# Fitting a minibinder to a strand of a DUF4426 protein

How do you grip a protein by the edge of a β-sheet? The backbone there needs hydrogen-bond partners, while the side chains mix greasy patches with positive charge. That is the problem posed by our target, a DUF4426 domain-containing protein from Alteromonadales. Every structure and every verdict on binding here comes from computation, not experiment.

Here is the target: MKYLILLSSLFLTACSSTPSSFNITETMNIIALAEEHAPQGIKGVFKFKIKASGVVRGKVYLNTELDYRDRRSISVSIAPQLVPEFVQQYGEAPDSFFINKKIEVTGQAKRIKILFISNGRATEKYYYQTHVEINALEQIKLIG

And here is our 64-residue starting binder: DRKEELLEEIKELVKEAKKDGESLIIIFFEGDDGEKVLPIDIIGKTLEELYEELEYELAELEEE

In silico complex, binder last:
């Protein structure tokens, strides 16, 4: 009967396989998986170091590279309506607060198609970025 | 009309993205004025809603 108690060991082992990224190799692995499984991408718990940020039409982007257009970058996007909640919890707007911070993000890493229109004309140029969208405050945890 | 042709081109791109479940970010370059960025969140919206938002957003961007 004691040899049938396997439940606790399986539970702990599964948690240790969650992807994380504090370096470029792990970030590139997340990007590759998200592109392979596009358009749905991959669900997981990800760890990032934020190097840069931006705000576009109220939406906050937290980037793992200094240049958000870098194909090696992952962008963590925060819905505009959540920004006040982040200010309340962290005392500062997220585009300022999270610079140089390590965060844990629970969500879905998805490929996003970036299209270009030049001087009122659609071009044939496009590329992909990888985004994790934040629609609830609990999806981001500060690690340091 | 070039503006109407551009709008219809963008609508076709949004229609394909909605079908595929893939959101878009459109980046506009207008000479030296820098870029304007239009994220298109397709989740939870009908094509009619997306087209109405597009028409509004493009009119706002072009009139400035």
């Amino acid at each position: 009967m004691k040899y049938l108690i396997l439940l606790s060991s399986l539970f702990l082992t599964a948690c240790s396989s969650t992807p994380s990224s504090f370096n470029i190799t792990e970030t590139m692995n997340i990007i590759a998986l998200a592109e392979e499984h596009a358009p749905q991408g991959i669900k997981g718990v990800f760890k990032f170091k934020i190097k840069a940020s931006g705000v576009v039409r109220g939406k906050v982007y937290l980037n793992t590279e200094l240049d958000y257009r870098d194909r090696r970058s992952i962008s963590v996007s925060i819905a505009p309506q959540l920004v006040p909640e982040f200010v309340q919890q962290y005392g500062e707007a997220p585009d300022s607060f999270f610079i140089n911070k390590k965060i844990e993000v629970t969500g879905q890493a998805k490929r996003i198609k970036i299209l270009f229109i030049s001087n009122g004309r659609a071009t044939e140029k496009y590329y992909y970025q990888t985004h994790v969208e934040i629609n609830a405050l609990e999806q981001i945890k500060l690690i340091g | 009309d070039r503006k109407e042709e551009l709008l219809e081109e963008i609508k076709e791109l949004v229609k394909e993205a909605k079908k595929d479940g893939e959101s878009l970010i459109i980046i506009f370059f207008e000479g030296d004025d820098g870029e304007k960025v239009l994220p298109i969140d397709i989740i939870g919206k009908t094509l009619e809603e997306l087209y109405e938002e597009l028409e509004y957003e493009l009119a706002e961007l072009e009139e400035e």

The binder's first strand pairs with the target backbone from K113 to N119. Its first helix leans on target L115 and I117, and its glutamates form salt bridges with target R57, R69 and R111. A script chooses the edits, and each trial is compared with the best design so far, the parent sequence.

## Trial 1: I26W

We begin in the binder's first strand with I26W, at an isoleucine that touches target I117. Predicted affinity rises, and we keep the edit.

The pose shifts. W26 lies against target V56, Y61, I114 and H131, and makes the backbone hydrogen bonds to K113 and L115 that binder I25 makes in the starting model. The strand seems to slip by one residue, probably letting the broad indole cover a hydrophobic and aromatic patch.

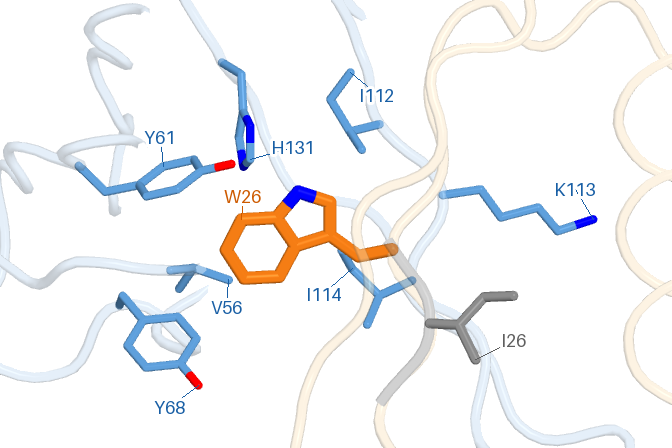
I26W, with the old side chain in gray, the new in orange, and target residues including V56, Y61, I114 and H131 in blue. Dashes in these pictures mark polar contacts in a single prediction; the text counts only contacts that most of the models share.

## Trial 2: E30G

Further along that strand, E30G removes a side chain that touches target F116, hydrogen-bonds to S118 and forms a salt bridge with K125. Predicted affinity falls sharply.

Glycine keeps only the backbone bonds to target I117 and N119. Lost side-chain contacts and a floppier strand could both contribute.

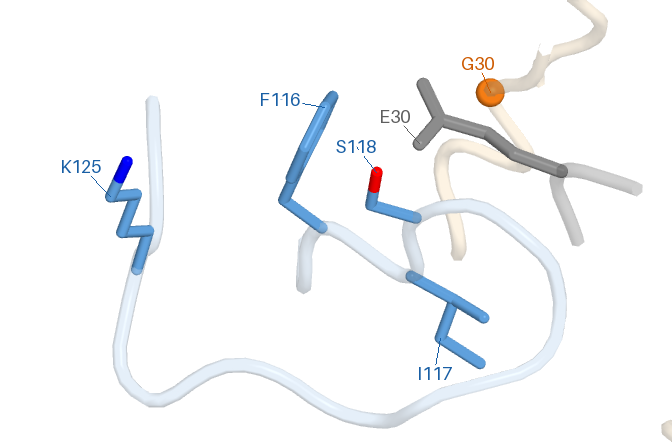
E30G beside target F116, S118 and K125.

## Trial 3: I27V

I27V trims one carbon from a first-strand residue resting on target I117. The result is a large fall in predicted affinity.

Valine still reaches I117, but the pose moves. Binder E22 trades target R111 for K110, and the first helix loses contacts with target A122 while gaining a salt bridge to K113. Isoleucine's full bulk may hold strand and helix in place.

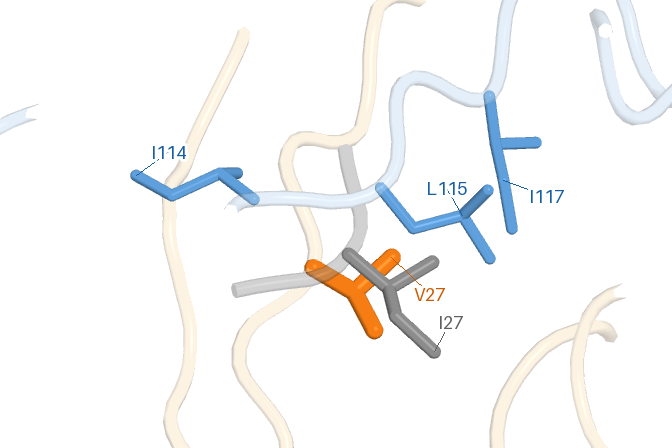
I27V with target I114, L115 and I117.

## Trial 4: R2K

In the first helix, R2K replaces an arginine that hydrogen-bonds to the backbone of target G120, close to the like charge of R121. Predicted affinity holds about level, so the parent sequence stays.

Lysine finds no lasting contact. Perhaps losing a bond and easing a repulsion cancel out.

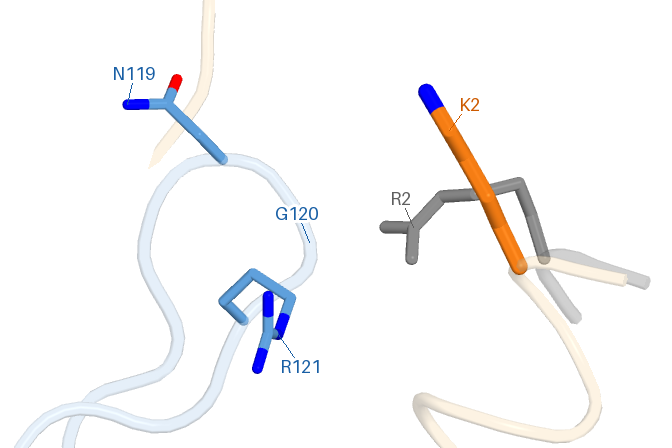
R2K near target N119, G120 and R121.

## Trial 5: L24Q

Now consider L24Q, at the start of the first strand, where leucine touches target I112. Predicted affinity rises, and Q24 joins W26 in the parent sequence.

Glutamine keeps that contact and adds a backbone hydrogen bond with target K113. Since the bond joins main chains, the side chain's role is presumably indirect, helping this end of the strand settle.

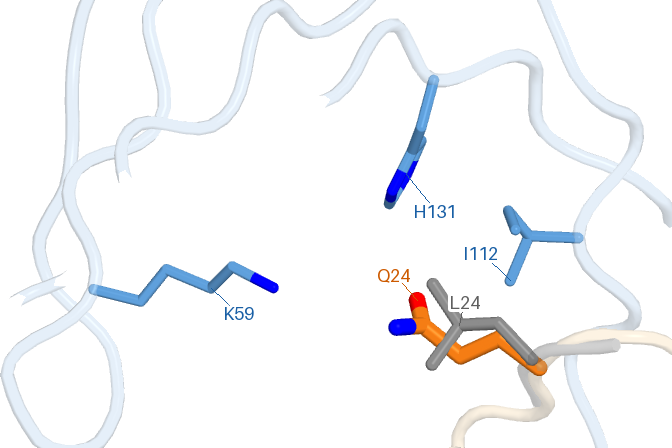
L24Q among target K59, I112 and H131.

## Trial 6: E35R

E35R reverses a charge in the second strand, where glutamate pairs with target R69. There is little change in predicted affinity, and we leave the edit behind.

R35 has no stable partner. Binder E30 loses its hydrogen bond to target S118, while the backbone of binder E57 gains one to target R57. The original salt bridge seems dispensable, or its loss is offset.

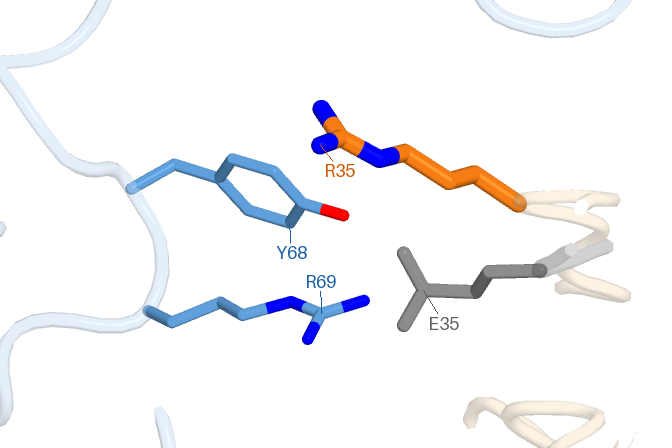
E35R alongside target Y68 and R69.

## Trial 7: F29Y/V37L

F29Y/V37L changes two strands at once: F29 in the first touches target I117, and V37 in the second touches target V56. Predicted affinity falls a long way.

The pose shifts, with Y29 still on target I117 and L37 now against Y68 and I114. The first helix rearranges its contacts too. Added bulk may disturb the fit, but we cannot say which edit is responsible.

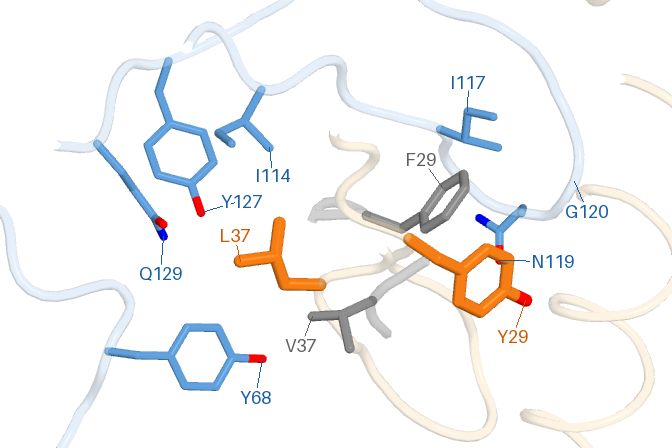
F29Y/V37L, with the old binder laid onto the new pose, near target Y68, I114 and I117.

## Trial 8: I27S

With I27S, a small polar side chain replaces the first-strand isoleucine lying against target I117. Predicted affinity falls steeply.

No reliable pose emerges, so we have no new contacts to inspect. Together with the valine result, this suggests that the position needs substantial hydrophobic bulk.

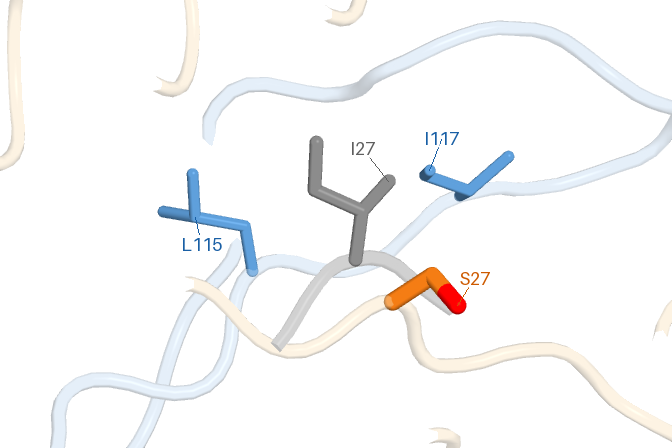
I27S with target L115 and I117.

## Trial 9: E30K

E30K puts a positive charge where the first-strand glutamate meets target F116, S118 and K125. Predicted affinity scarcely moves, and E30 stays.

Lysine loses the salt bridge and sits near positively charged target R69, yet retains the F116 contact and backbone pairing. Compare glycine: what seems to matter is a side chain that covers F116 and supports the strand, more than its charge.

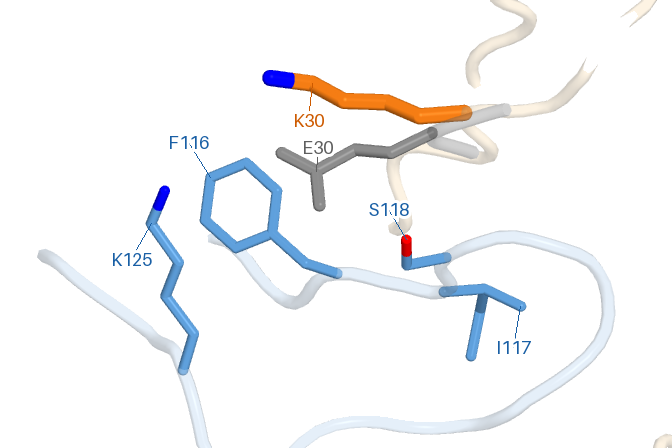
E30K beside target F116, S118 and K125.

## Trial 10: F29T

Next door, F29T exchanges the ring resting on target I117 for a small, branched side chain. Here predicted affinity falls.

Threonine still touches I117, but binder E30 loses its backbone bond to target N119, and binder W26 and V37 both leave target V56. The ring may brace the binder's sheet in a way threonine cannot.

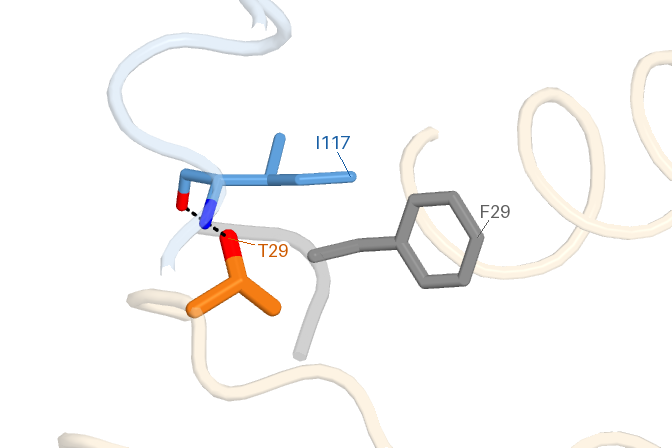
F29T next to target I117.

## Trial 11: F28I

F28I alters the middle of the first strand, where phenylalanine contacts target Y68, R69, I114 and F116. We see predicted affinity rise, and I28 enters the parent sequence.

Isoleucine keeps target I114 and F116, along with the backbone bonds to L115 and I117. Binder E30 gains a salt bridge to target R69, though some packing is lost elsewhere. A β-branched residue favors strand geometry, which may outweigh its shorter reach.

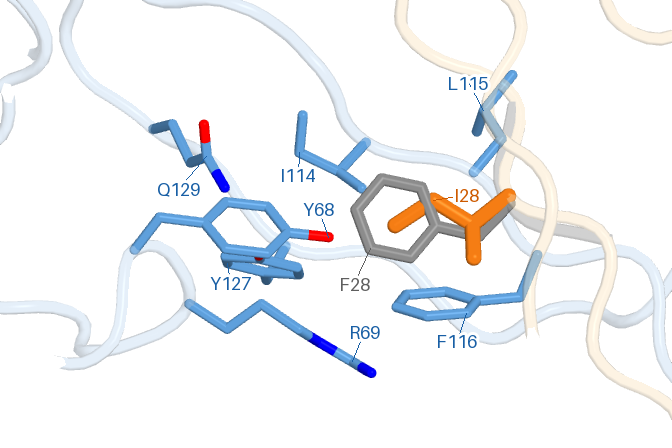
F28I among target Y68, R69, I114 and F116.

## Trial 12: E9A

Back in the first helix, E9A shortens a glutamate that touches target A122 and hydrogen-bonds to its backbone. Predicted affinity falls.

Alanine preserves the touch but cannot make the bond, and binder E30 loses its bridge to target R69. Binder L13 gains contacts with target I117 and A122, apparently too little compensation. The glutamate probably helps tether the target's loop.

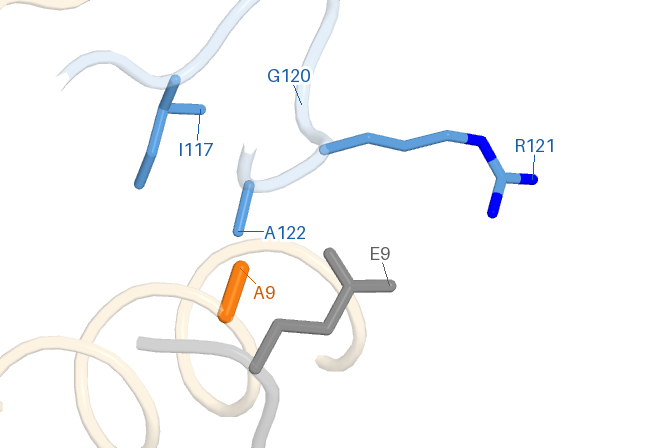
E9A near target I117, R121 and A122.

## Trial 13: E57D

In the second helix, E57D shortens the acid paired with target R57. Predicted affinity is essentially unchanged, and the parent sequence stands.

Aspartate keeps the salt bridge, and binder E60 adds another to the same arginine. That flexible partner can probably accommodate either length.

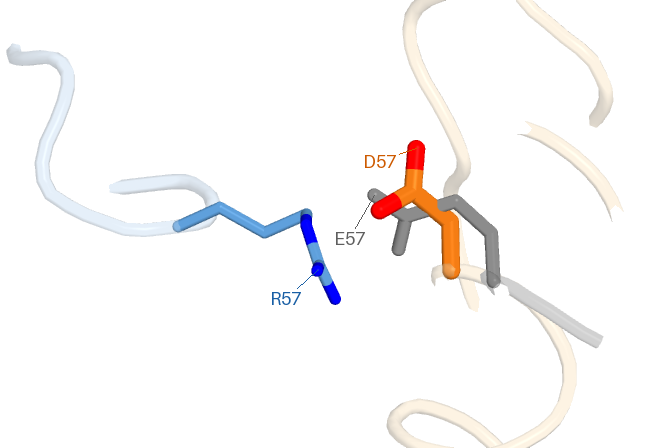
Binder edit E57D with target R57.

## Trial 14: R2K

R2K comes up again, now in a parent sequence carrying Q24 and I28. The arginine bonds to the backbone of target G120 and lies against R121 despite their like charges. Predicted affinity stays about where it is.

Lysine again makes no persistent contact and is not kept. This helix tip appears to contribute little overall.

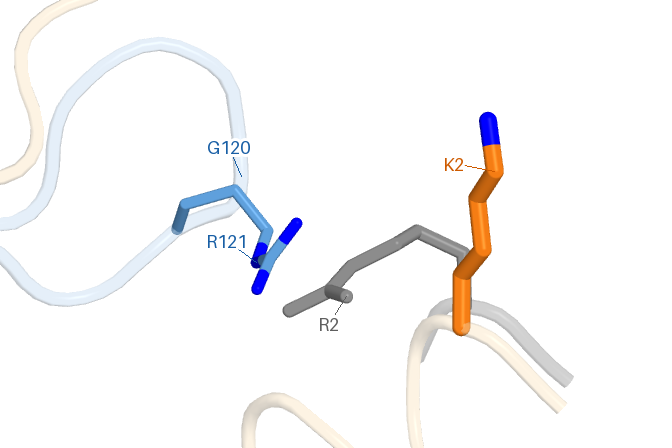
R2K beside target G120 and R121.

## Trial 15: E5R/S23L

E5R/S23L combines a first-helix position that has no regular target partner with a loop serine that grazes target P39, K110, R111 and I112. The pair leaves predicted affinity about level and is not adopted.

R5 stays unengaged, while L23 settles against target P39 and Q40, and binder L13 reaches target I117 and A122. Either these contacts add little or the charge reversal offsets them.

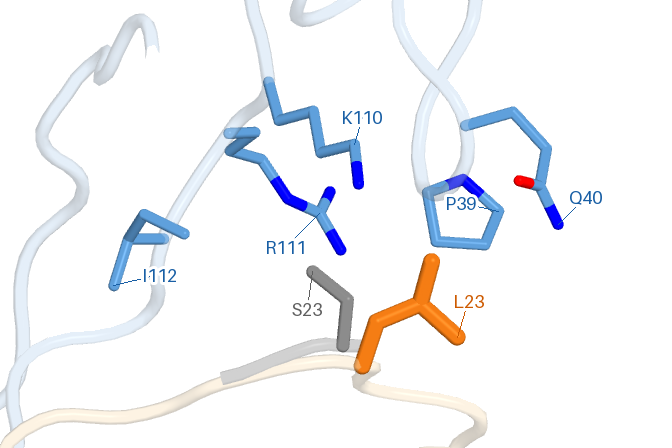
S23L with target P39, Q40, R111 and I112.

## Trial 16: L6I

L6I moves the branch point of a first-helix side chain that touches target I117, G120 and R121. The swap makes predicted affinity fall.

Isoleucine retains only G120. Leucine's shape probably reaches across this surface better, and it also tends to suit a helix.

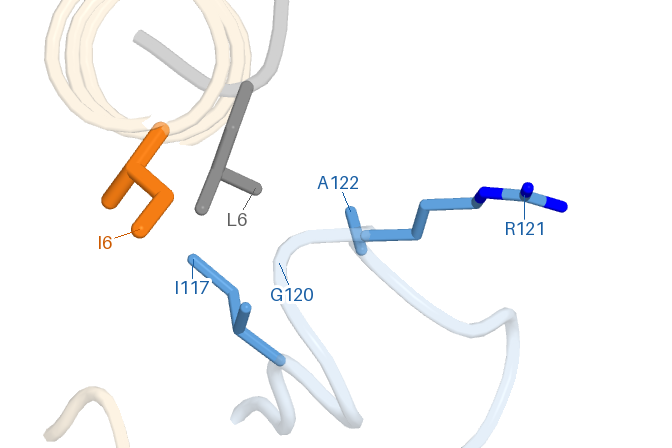
L6I near target I117, G120 and R121.

## Trial 17: I10A/S23L

I10A/S23L shrinks a first-helix residue touching target I117 and replaces the loop serine that skims target P39 and K110 through I112. Predicted affinity rises, and both edits are kept.

A10 only brushes I117, while L23 meets target P39 and Q40. Binder L13 gains target I117 and A122, and binder E9 gains R121, although E30 loses its bridge to target R69. Alanine may let the helix settle closer. S23L brings no gain alongside E5R, which hints at a role for I10A, but neither edit is tested alone.

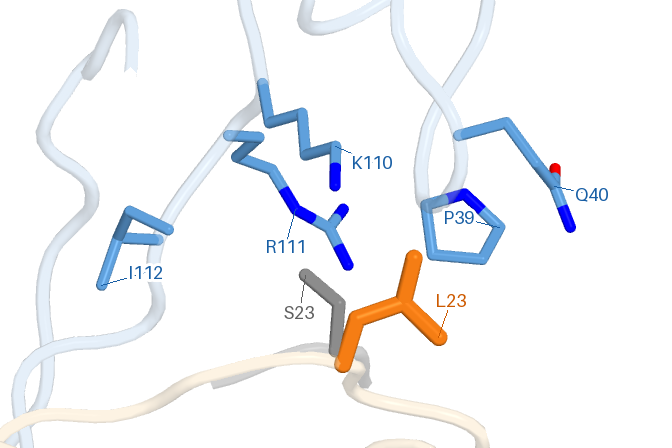
S23L beside target P39, Q40, K110 and I112.

## What this target asks of a binder

The best design comes from trial 17 and carries I10A/S23L/L24Q/I26W/F28I. Its predicted affinity is far above the starting binder's, and its interface is modelled with confidence.

Here is its sequence: DRKEELLEEAKELVKEAKKDGELQIWIIFEGDDGEKVLPIDIIGKTLEELYEELEYELAELEEE

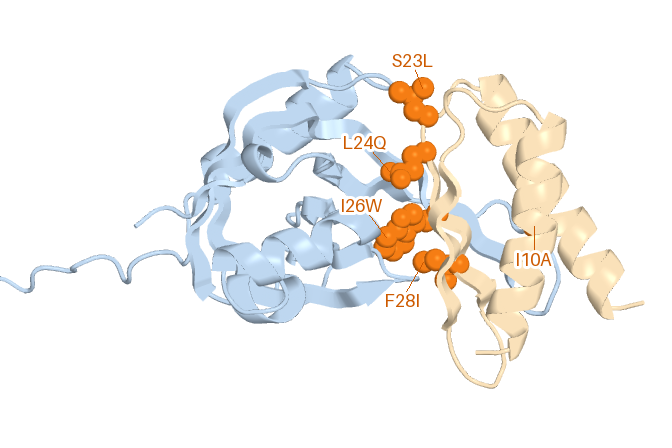
The whole final complex, with the target pale blue, the binder pale orange and side chains changed from the start as orange spheres.

The predictions favor a binder strand paired with the target backbone from K113 to N119. On one face, they favor a large aromatic at binder position 26, against target Y61, Y68, I114 and H131, and isoleucine at 28, over target I114 and F116. Position 30 takes a long side chain of either charge to cover F116. On the other face, binder I27 and F29 meet target I117. Leading into the strand, glutamine is preferred to leucine at 24, though its extra backbone bond is absent from the final model.

In the first helix, the predictions favor leucine at 6 and a hydrogen-bonding glutamate at 9, with L13 covering target L115, I117 and A122. Alanine at 10 and the loop leucine at 23 are supported only as a pair. The charged positions 2, 35 and 57 tolerate the swaps tried.

For predicted affinity, the things to avoid are smaller side chains at 27 or 29, glycine at 30, alanine at 9, isoleucine at 6 and the combination F29Y/V37L. Most of these alter a residue touching target I117, where even a conservative edit can be costly.